Designing a nanobody against ribosomal protein bS20

The target is small ribosomal subunit protein bS20: MATHRSAEKRDRQNKKRRARNAAVKSQTKTEIKKVLAAVESKDGESSERALKAAVRVIKKAASKGVYHKNNASRKVSRLTRKVAALKKA

The starting nanobody, numbered sequentially along its chain, is: QVQLVESGGGSVQAGGSLRLSCAASGKTSSVEAYGWFRQAPGKEREGVAALLPDFGITYYADSVKGRFTVSLDNAKNTVYLQMNSLKPEDTALYYCAAVNPLRSFVLRVSTYDYWGQGTQVTVSA

Computed backbone of the complex, before any changes:
Amino acid sequence: MATHRSAEKRDRQNKKRRARNAAVKSQTKTEIKKVLAAVESKDGESSERALKAAVRVIKKAASKGVYHKNNASRKVSRLTRKVAALKKA
Amino acid sequence: QVQLVESGGGSVQAGGSLRLSCAASGKTSSVEAYGWFRQAPGKEREGVAALLPDFGITYYADSVKGRFTVSLDNAKNTVYLQMNSLKPEDTALYYCAAVNPLRSFVLRVSTYDYWGQGTQVTVSA
């Protein structure tokens, strides 16, 4: 039973990590929603401002380990393409 | 192209719960949004909930927020709508829908290209 206290510590640390990750994911989704709303409105300036903010948050989330870097890159690429398609009127 | 088959509808008393399923097949990896819609007799079809697989983002109509939850099981290519605290006004034919690419607001009927046949939900007072 030498590992019982280590397991409890590990469990508490895992719960804290999950809570932080959930908060970061929620913020990231909020910024992505802003991009999608701006694109839906056909507002090019708002779309670019929102995209810059979302990219910043996505990359920060990846540096914190919330998303794998490949997942983060895919999210950035897909958002960037949607904003770019708006500008090619 | 994408095929959608809804199931899980039925009759339930007010306050009850149901879970609807939408089995998706075909080019499901390209789907940018799944939506759940409903149509009560004499009313227009309305958006209820939507999910964007690439982002894990969900949207809900105000009338169902806090009561309904949309989710996706990627392994089964199945979209779920968990409906809790059901009310008589939730009575409707519920449709699953999908689109690629997503061009407009996710709770708008005209956004979606692919539709299921619907599953009936009846909520008794």
């Amino acid at each position: 039973m030498a590992t019982h206290r280590s397991a409890e510590k590990r469990d508490r640390q895992n719960k804290k990590r999950r809570a932080r990750n959930a908060a970061v994911k929620s913020q990231t989704k909020t910024e992505i929603k802003k991009v999608l709303a701006a694109v839906e409105s056909k507002d090019g300036e708002s779309s670019e401002r929102a995209l810059k903010a979302a990219v910043r948050v996505i990359k920060k989330a990846a540096s914190k380990g919330v998303y794998h870097k490949n997942n983060a890159s895919r999210k950035v690429s897909r958002l960037t393409r949607k904003v770019a398609a708006l500008k090619k009127a | 192209q994408v095929q959608l088959v809804e199931s899980g509808g039925g009759s339930v008393q007010a306050g009850g719960s149901l879970r609807l399923s939408c089995a998706a097949s075909g080019k499901t990896s390209s789907v940018e949004a799944y939506g759940w819609f409903r149509q009560a007799p004499g009313k227009e079809r309305e958006g209820v909930a939507a999910l964007l697989p690439d982002f894990g983002i969900t949207y809900y109509a105000d009338s169902v927020k806090g009561r309904f939850t949309v989710s996706l099981d990627n392994a089964k290519n199945t979209v779920y709508l968990q409906m809790n605290s059901l009310k008589p006004e939730d009575t409707a034919l519920y449709y699953c829908a999908a689109v690629n690419p997503l061009r407009s607001f996710v709770l708008r009927v005209s956004t979606y290209d692919y539709w299921g046949q619907g599953t009936q939900v009846t909520v008794s007072a």

Every structure and outcome here reflects how a structure prediction model sees the interface, and none comes from an experiment.

The first design swaps the nanobody's glycine 56 to tryptophan. This glycine, in the CDR2 loop, makes a backbone hydrogen bond to the target's Lys29. Compared with the starting sequence, our initial reference, the variant is far less likely to bind, by the model. It has no reliable placement on the target, perhaps because the loop cannot fit so bulky a ring.

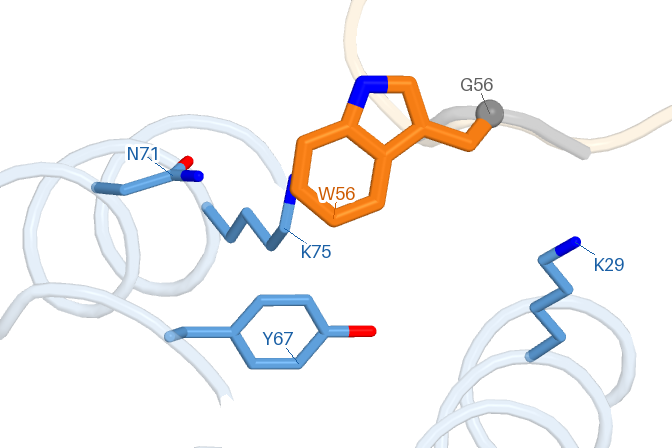
Glycine 56 to tryptophan with target Lys29, Tyr67, Asn71 and Lys75; in close-ups the old side chain is gray, the new one orange and the target's residues blue. Throughout, dashed lines are the polar contacts of just the one model drawn; a bond that most other predictions lack is treated as absent in the text.

The next design takes the same glycine 56 to asparagine. Predicted affinity is essentially unchanged, and the reference stays. The backbone bond to target Lys29 survives, so the position seems to accept a modest side chain without profiting from it.

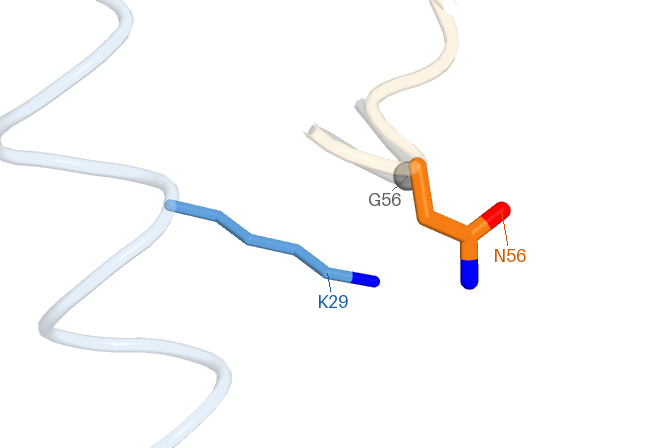
Glycine 56 to asparagine, beside target Lys29.

Further along CDR2, tyrosine 59, which rests against the target's Lys33, is swapped to asparagine. The modelled interface deteriorates. Asn59 finds no lasting contact, and the neighboring Thr58 loses its backbone hydrogen bond to Lys33. The long tyrosine side chain may help hold that lysine in place.

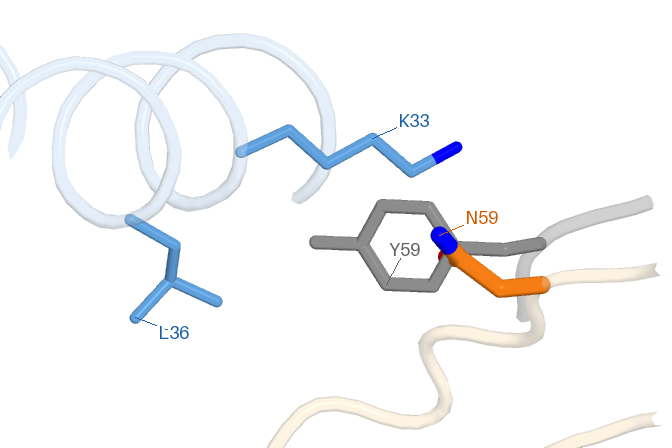
Tyrosine 59 to asparagine, with target Lys33 and Leu36.

Another design changes isoleucine 57 to aspartate. The isoleucine nestles among the target's Lys29, Ile32 and Lys33. Predicted affinity falls sharply, and the model cannot settle on a complex. An acid might seem a good partner for lysines, but their stems are hydrocarbon, and together with Ile32 they probably form a greasy patch where burying a charge is costly.

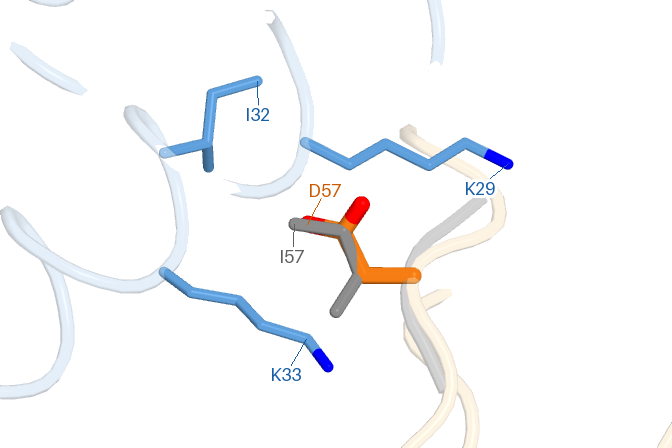
Isoleucine 57 to aspartate, laid onto the reference pose, with target Lys29, Ile32 and Lys33.

Next door, threonine 58, whose backbone bonds to target Lys33, becomes serine. The model rates the two about equally, so threonine is kept. Serine makes the same hydrogen bond, as one would expect when the contact uses the main chain and only a methyl group is removed.

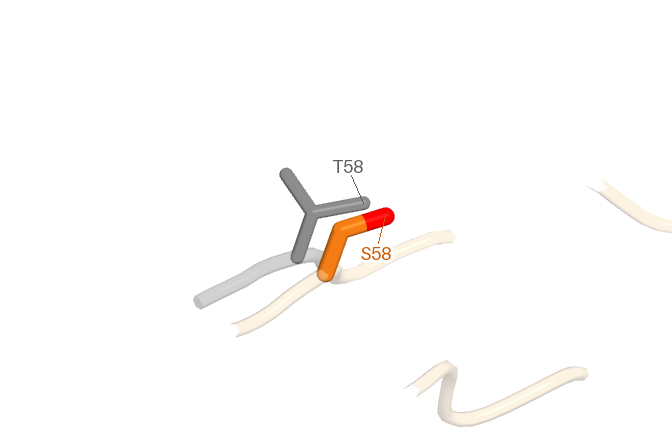
Threonine 58 to serine, with no target residue close enough to be drawn.

Leucine 52, also in CDR2, only grazes the target's Leu36, and this design swaps it to glutamate. The change is predicted to impair binding severely, leaving no trustworthy pose. So light a contact does not explain the loss. The leucine may support the loop's shape, or a charge may be unwelcome next to Leu36.

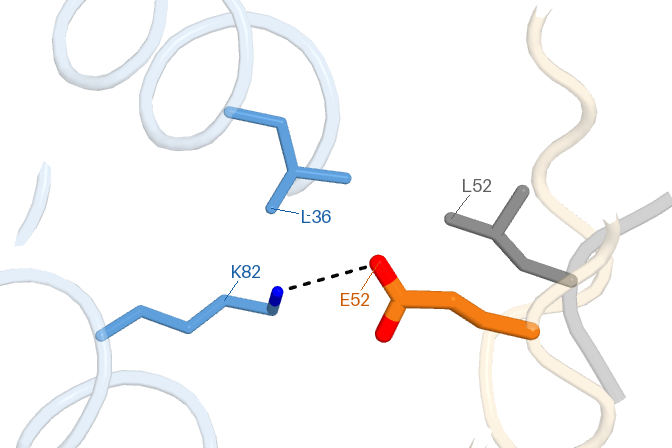
Leucine 52 to glutamate, with target Leu36 and Lys82.

Then comes phenylalanine 55 to isoleucine. The ring lies against the target's Ile32, Lys75 and Leu79, bridging helical stretches that are far apart in sequence. By the model, this design is much less likely to bind, and its position on the target is uncertain. Isoleucine is hydrophobic too, which suggests that the site also needs the ring's reach and flat shape.

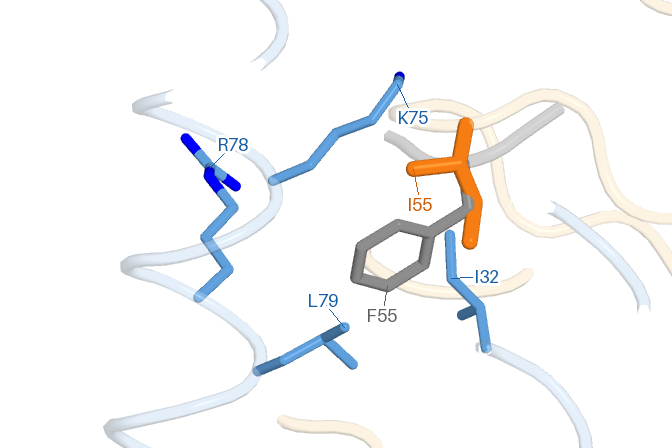
Phenylalanine 55 to isoleucine, laid onto the reference pose, with target Ile32, Lys75, Arg78 and Leu79.

The following design pairs isoleucine 57 to valine with serine 104 to glycine. The isoleucine sits against target Lys29, Ile32 and Lys33, while the serine, in CDR3, brushes target Glu40. Predicted affinity rises, and this becomes the reference. Val57 keeps the isoleucine's partners, and Gly104 still only skims Glu40. Elsewhere in the nanobody, Phe55 gains contact with target Leu36, and Leu102 loses a backbone hydrogen bond to target Lys82. A smaller side chain may let CDR2 settle differently, or glycine may relax CDR3, but neither swap can be credited alone.

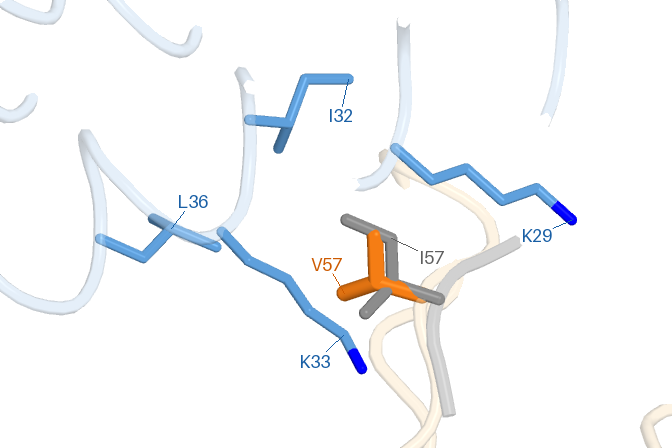
Isoleucine 57 to valine, with target Lys29, Ile32, Lys33 and Leu36.

On this new reference, tyrosine 59, still leaning on target Lys33, is swapped to phenylalanine. The modelled interface deteriorates badly, with no dependable pose remaining. Only a hydroxyl has gone, and the contacts do not show why it should matter so much. Taken with the asparagine result, this suggests that the position needs both the ring and its polar tip.

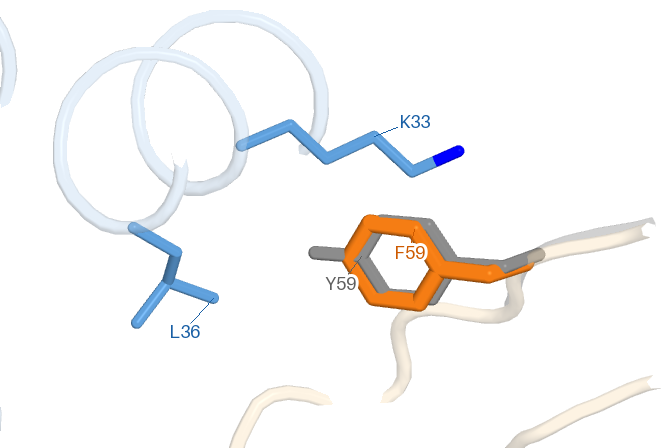
Tyrosine 59 to phenylalanine, with target Lys33 and Leu36.

Threonine 58, with its backbone bond to target Lys33, now goes to tyrosine. Predicted affinity falls. The hydrogen bond is still there, so the contacts leave the drop unexplained. Since serine was tolerated, a small side chain may simply suit this stretch of the loop better.

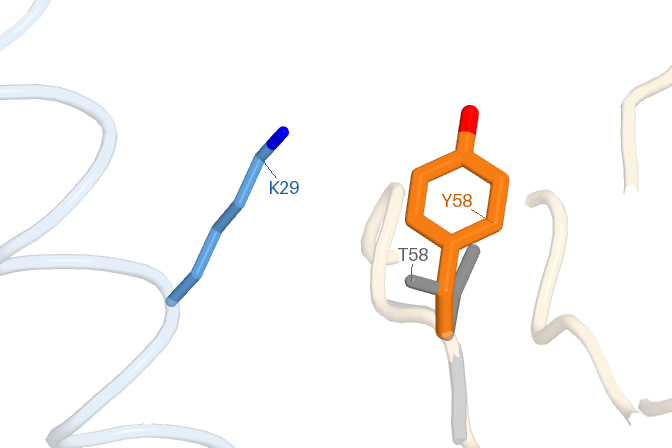
Threonine 58 to tyrosine, shown with target Lys29.

One design combines phenylalanine 55 to leucine and threonine 58 to arginine. In the reference, the ring touches target Ile32, Leu36, Arg78 and Leu79, and the threonine bonds to Lys33. Together the swaps are predicted to impair binding greatly, and the model finds no convincing arrangement. Leucine may underfill the ring's site, and arginine brings positive charge to an already basic surface. Either could be responsible.

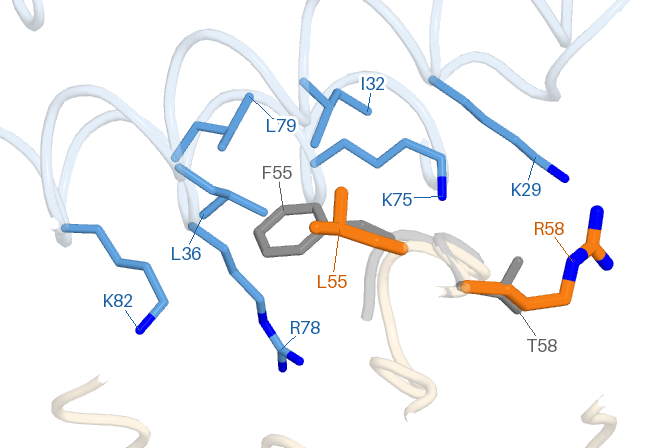
Phenylalanine 55 to leucine and threonine 58 to arginine, laid onto the reference pose, with target Lys29, Ile32, Leu36, Lys75, Arg78, Leu79 and Lys82.

Valine 57, tucked against target Lys29, Ile32 and Lys33, is next changed to glutamine. The result is far less likely to bind, by the model, and cannot be placed with confidence. Glutamine is neutral, so the earlier trouble with aspartate probably went beyond charge: polar groups seem a poor match for this patch.

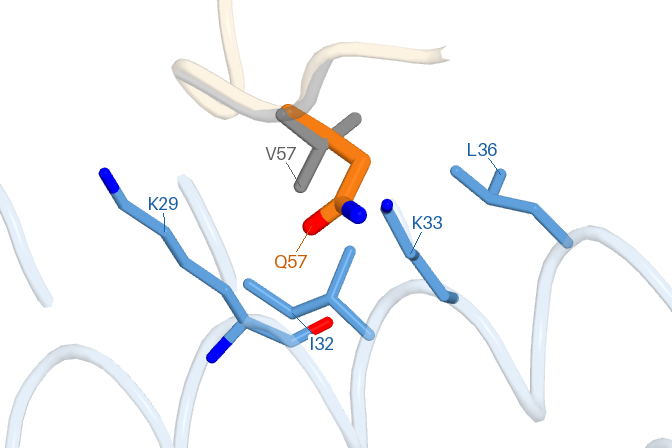
Valine 57 to glutamine, laid onto the reference pose, with target Lys29, Ile32, Lys33 and Leu36.

Swapping valine 57 to tyrosine puts an aromatic ring at the same spot. Predicted affinity falls steeply, again without a credible complex. The ring is probably too large for the space. Only isoleucine and valine, both compact, nonpolar and branched close to the backbone, have given a well-defined interface here.

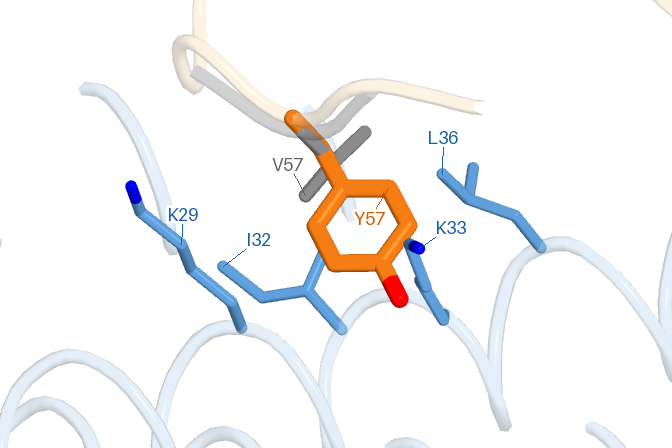
Valine 57 to tyrosine, laid onto the reference pose, with target Lys29, Ile32, Lys33 and Leu36.

Over in CDR3, phenylalanine 105 lies against the target's Glu40, and this design changes it to leucine. The swap is predicted to impair binding. Leucine still touches Glu40, so no lost partner accounts for the result. A flat ring may fit this spot better than a branched chain.

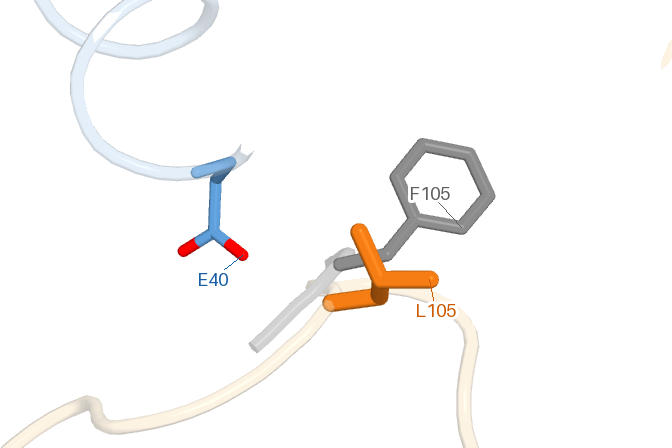
Phenylalanine 105 to leucine, next to target Glu40.

The same phenylalanine 105 is then swapped to histidine. The modelled interface improves, and His105 joins the reference. It makes only glancing contact with target Glu40, so tighter packing is not the explanation. Histidine keeps a flat ring while being more polar, which may suit a position beside an acidic residue.

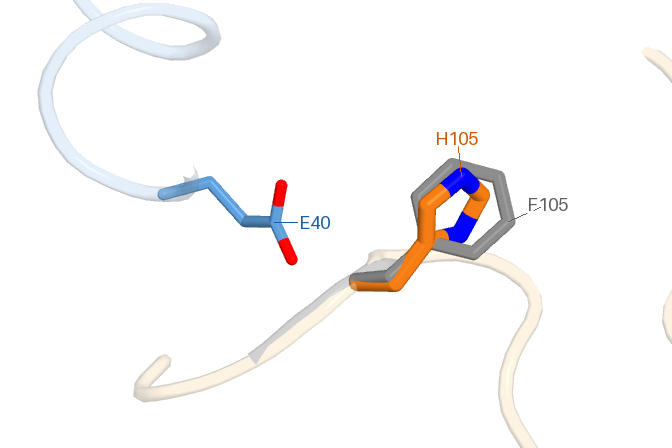
Phenylalanine 105 to histidine, next to target Glu40.

Back in CDR2, aspartate 54 becomes methionine. The aspartate lies along the target's Arg78, forms a salt bridge with it, and makes a backbone hydrogen bond to Lys75. This design is more likely to bind, by the model, and takes over as the reference. Met54 keeps the backbone bond and stretches across target Arg74, Lys75 and Arg78. The nanobody's Glu32, in CDR1, now pairs with Arg78, and Leu102 regains its bond to target Lys82, although Val57 loses touch with target Ile32. Methionine probably suits the hydrocarbon stems of these basic residues, while Glu32 makes up for the lost salt bridge.

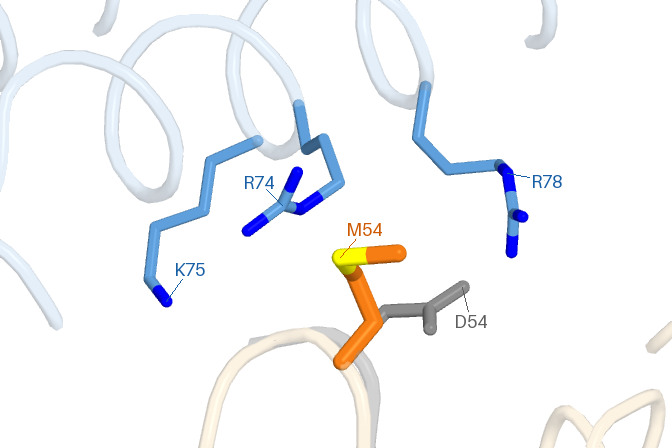
Aspartate 54 to methionine, with target Arg74, Lys75 and Arg78.

Another pairing takes phenylalanine 55 to aspartate and threonine 58 to tryptophan. The phenylalanine now contacts target Ile32, Leu36, Lys75, Arg78 and Leu79, and the threonine retains its backbone bond to Lys33. Predicted affinity drops a long way, and no clear binding mode emerges. A charge in the hydrophobic site and extra bulk at 58 are both plausible causes, and this design cannot separate them.

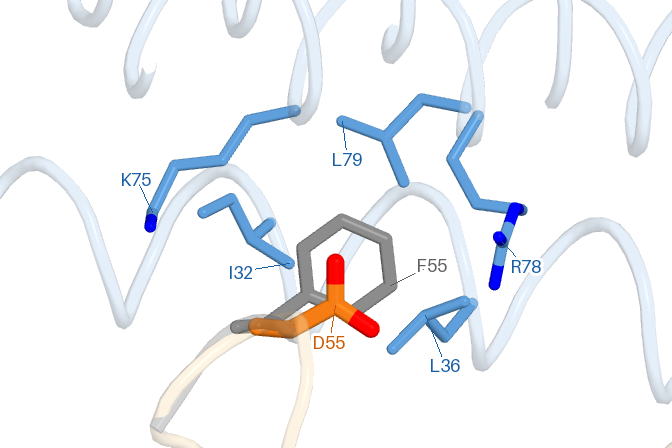
Phenylalanine 55 to aspartate, laid onto the reference pose, with target Ile32, Leu36, Lys75, Arg78 and Leu79.

In CDR3, valine 99 to leucine is tried together with arginine 108 to asparagine. The valine has no consistent contact with the target, while the arginine forms a salt bridge with target Glu40. The modelled interface deteriorates. Neither new residue engages the target steadily. The nanobody's His105 moves against Glu40, and its Leu102 trades the backbone bond to target Lys82 for simple packing. Losing the salt bridge is the likeliest cause, though Leu99 could also be shifting the loop.

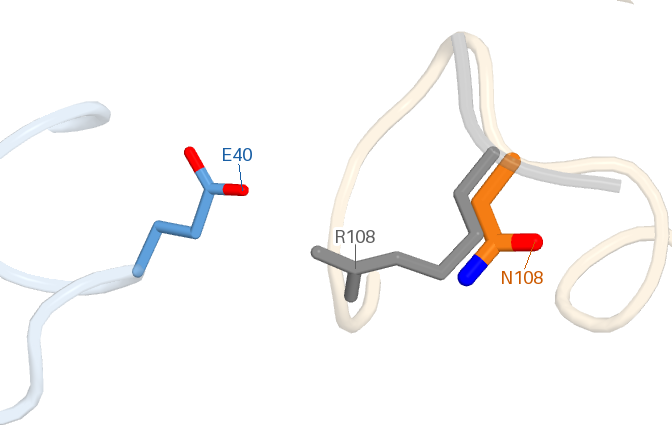
Arginine 108 to asparagine, with target Glu40.

The best design overall carries aspartate 54 to methionine, isoleucine 57 to valine, serine 104 to glycine and phenylalanine 105 to histidine. Its interface is confidently modelled, and it is predicted to be far more likely to bind than the starting nanobody.

Its sequence is: QVQLVESGGGSVQAGGSLRLSCAASGKTSSVEAYGWFRQAPGKEREGVAALLPMFGVTYYADSVKGRFTVSLDNAKNTVYLQMNSLKPEDTALYYCAAVNPLRGHVLRVSTYDYWGQGTQVTVSA

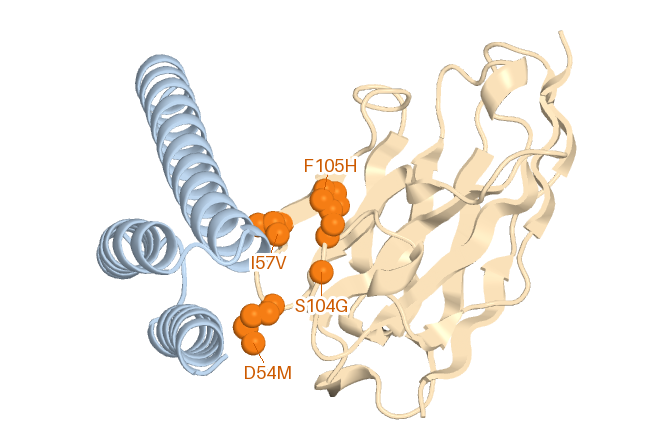
The whole final complex, with the target pale blue, the nanobody pale orange and the side chains that differ from the start as orange spheres.

Although this target is rich in lysine and arginine, the predictions favor a largely nonpolar CDR2 at the center of the interface. They favor phenylalanine at 55, against target Ile32, Leu36 and Leu79, and a compact, branched hydrophobic residue at 57, beside target Lys29 and Lys33. Methionine does well at 54, along target Arg74, Lys75 and Arg78, and leucine at 52 and tyrosine at 59 are worth keeping. Positions 56 and 58 bond through the backbone and do best with small side chains.

Around that center, the favored design pairs the nanobody's Glu32 with target Arg78 and Lys82, and its Arg108 with target Glu40. It also has a backbone bond from Leu102 to target Lys82, and histidine at 105 near Glu40. The predictions argue against acids at 52 or 57, polar or aromatic groups at 57, bulky rings at 56 or 58, and giving up either the ring at 55 or the hydroxyl at 59.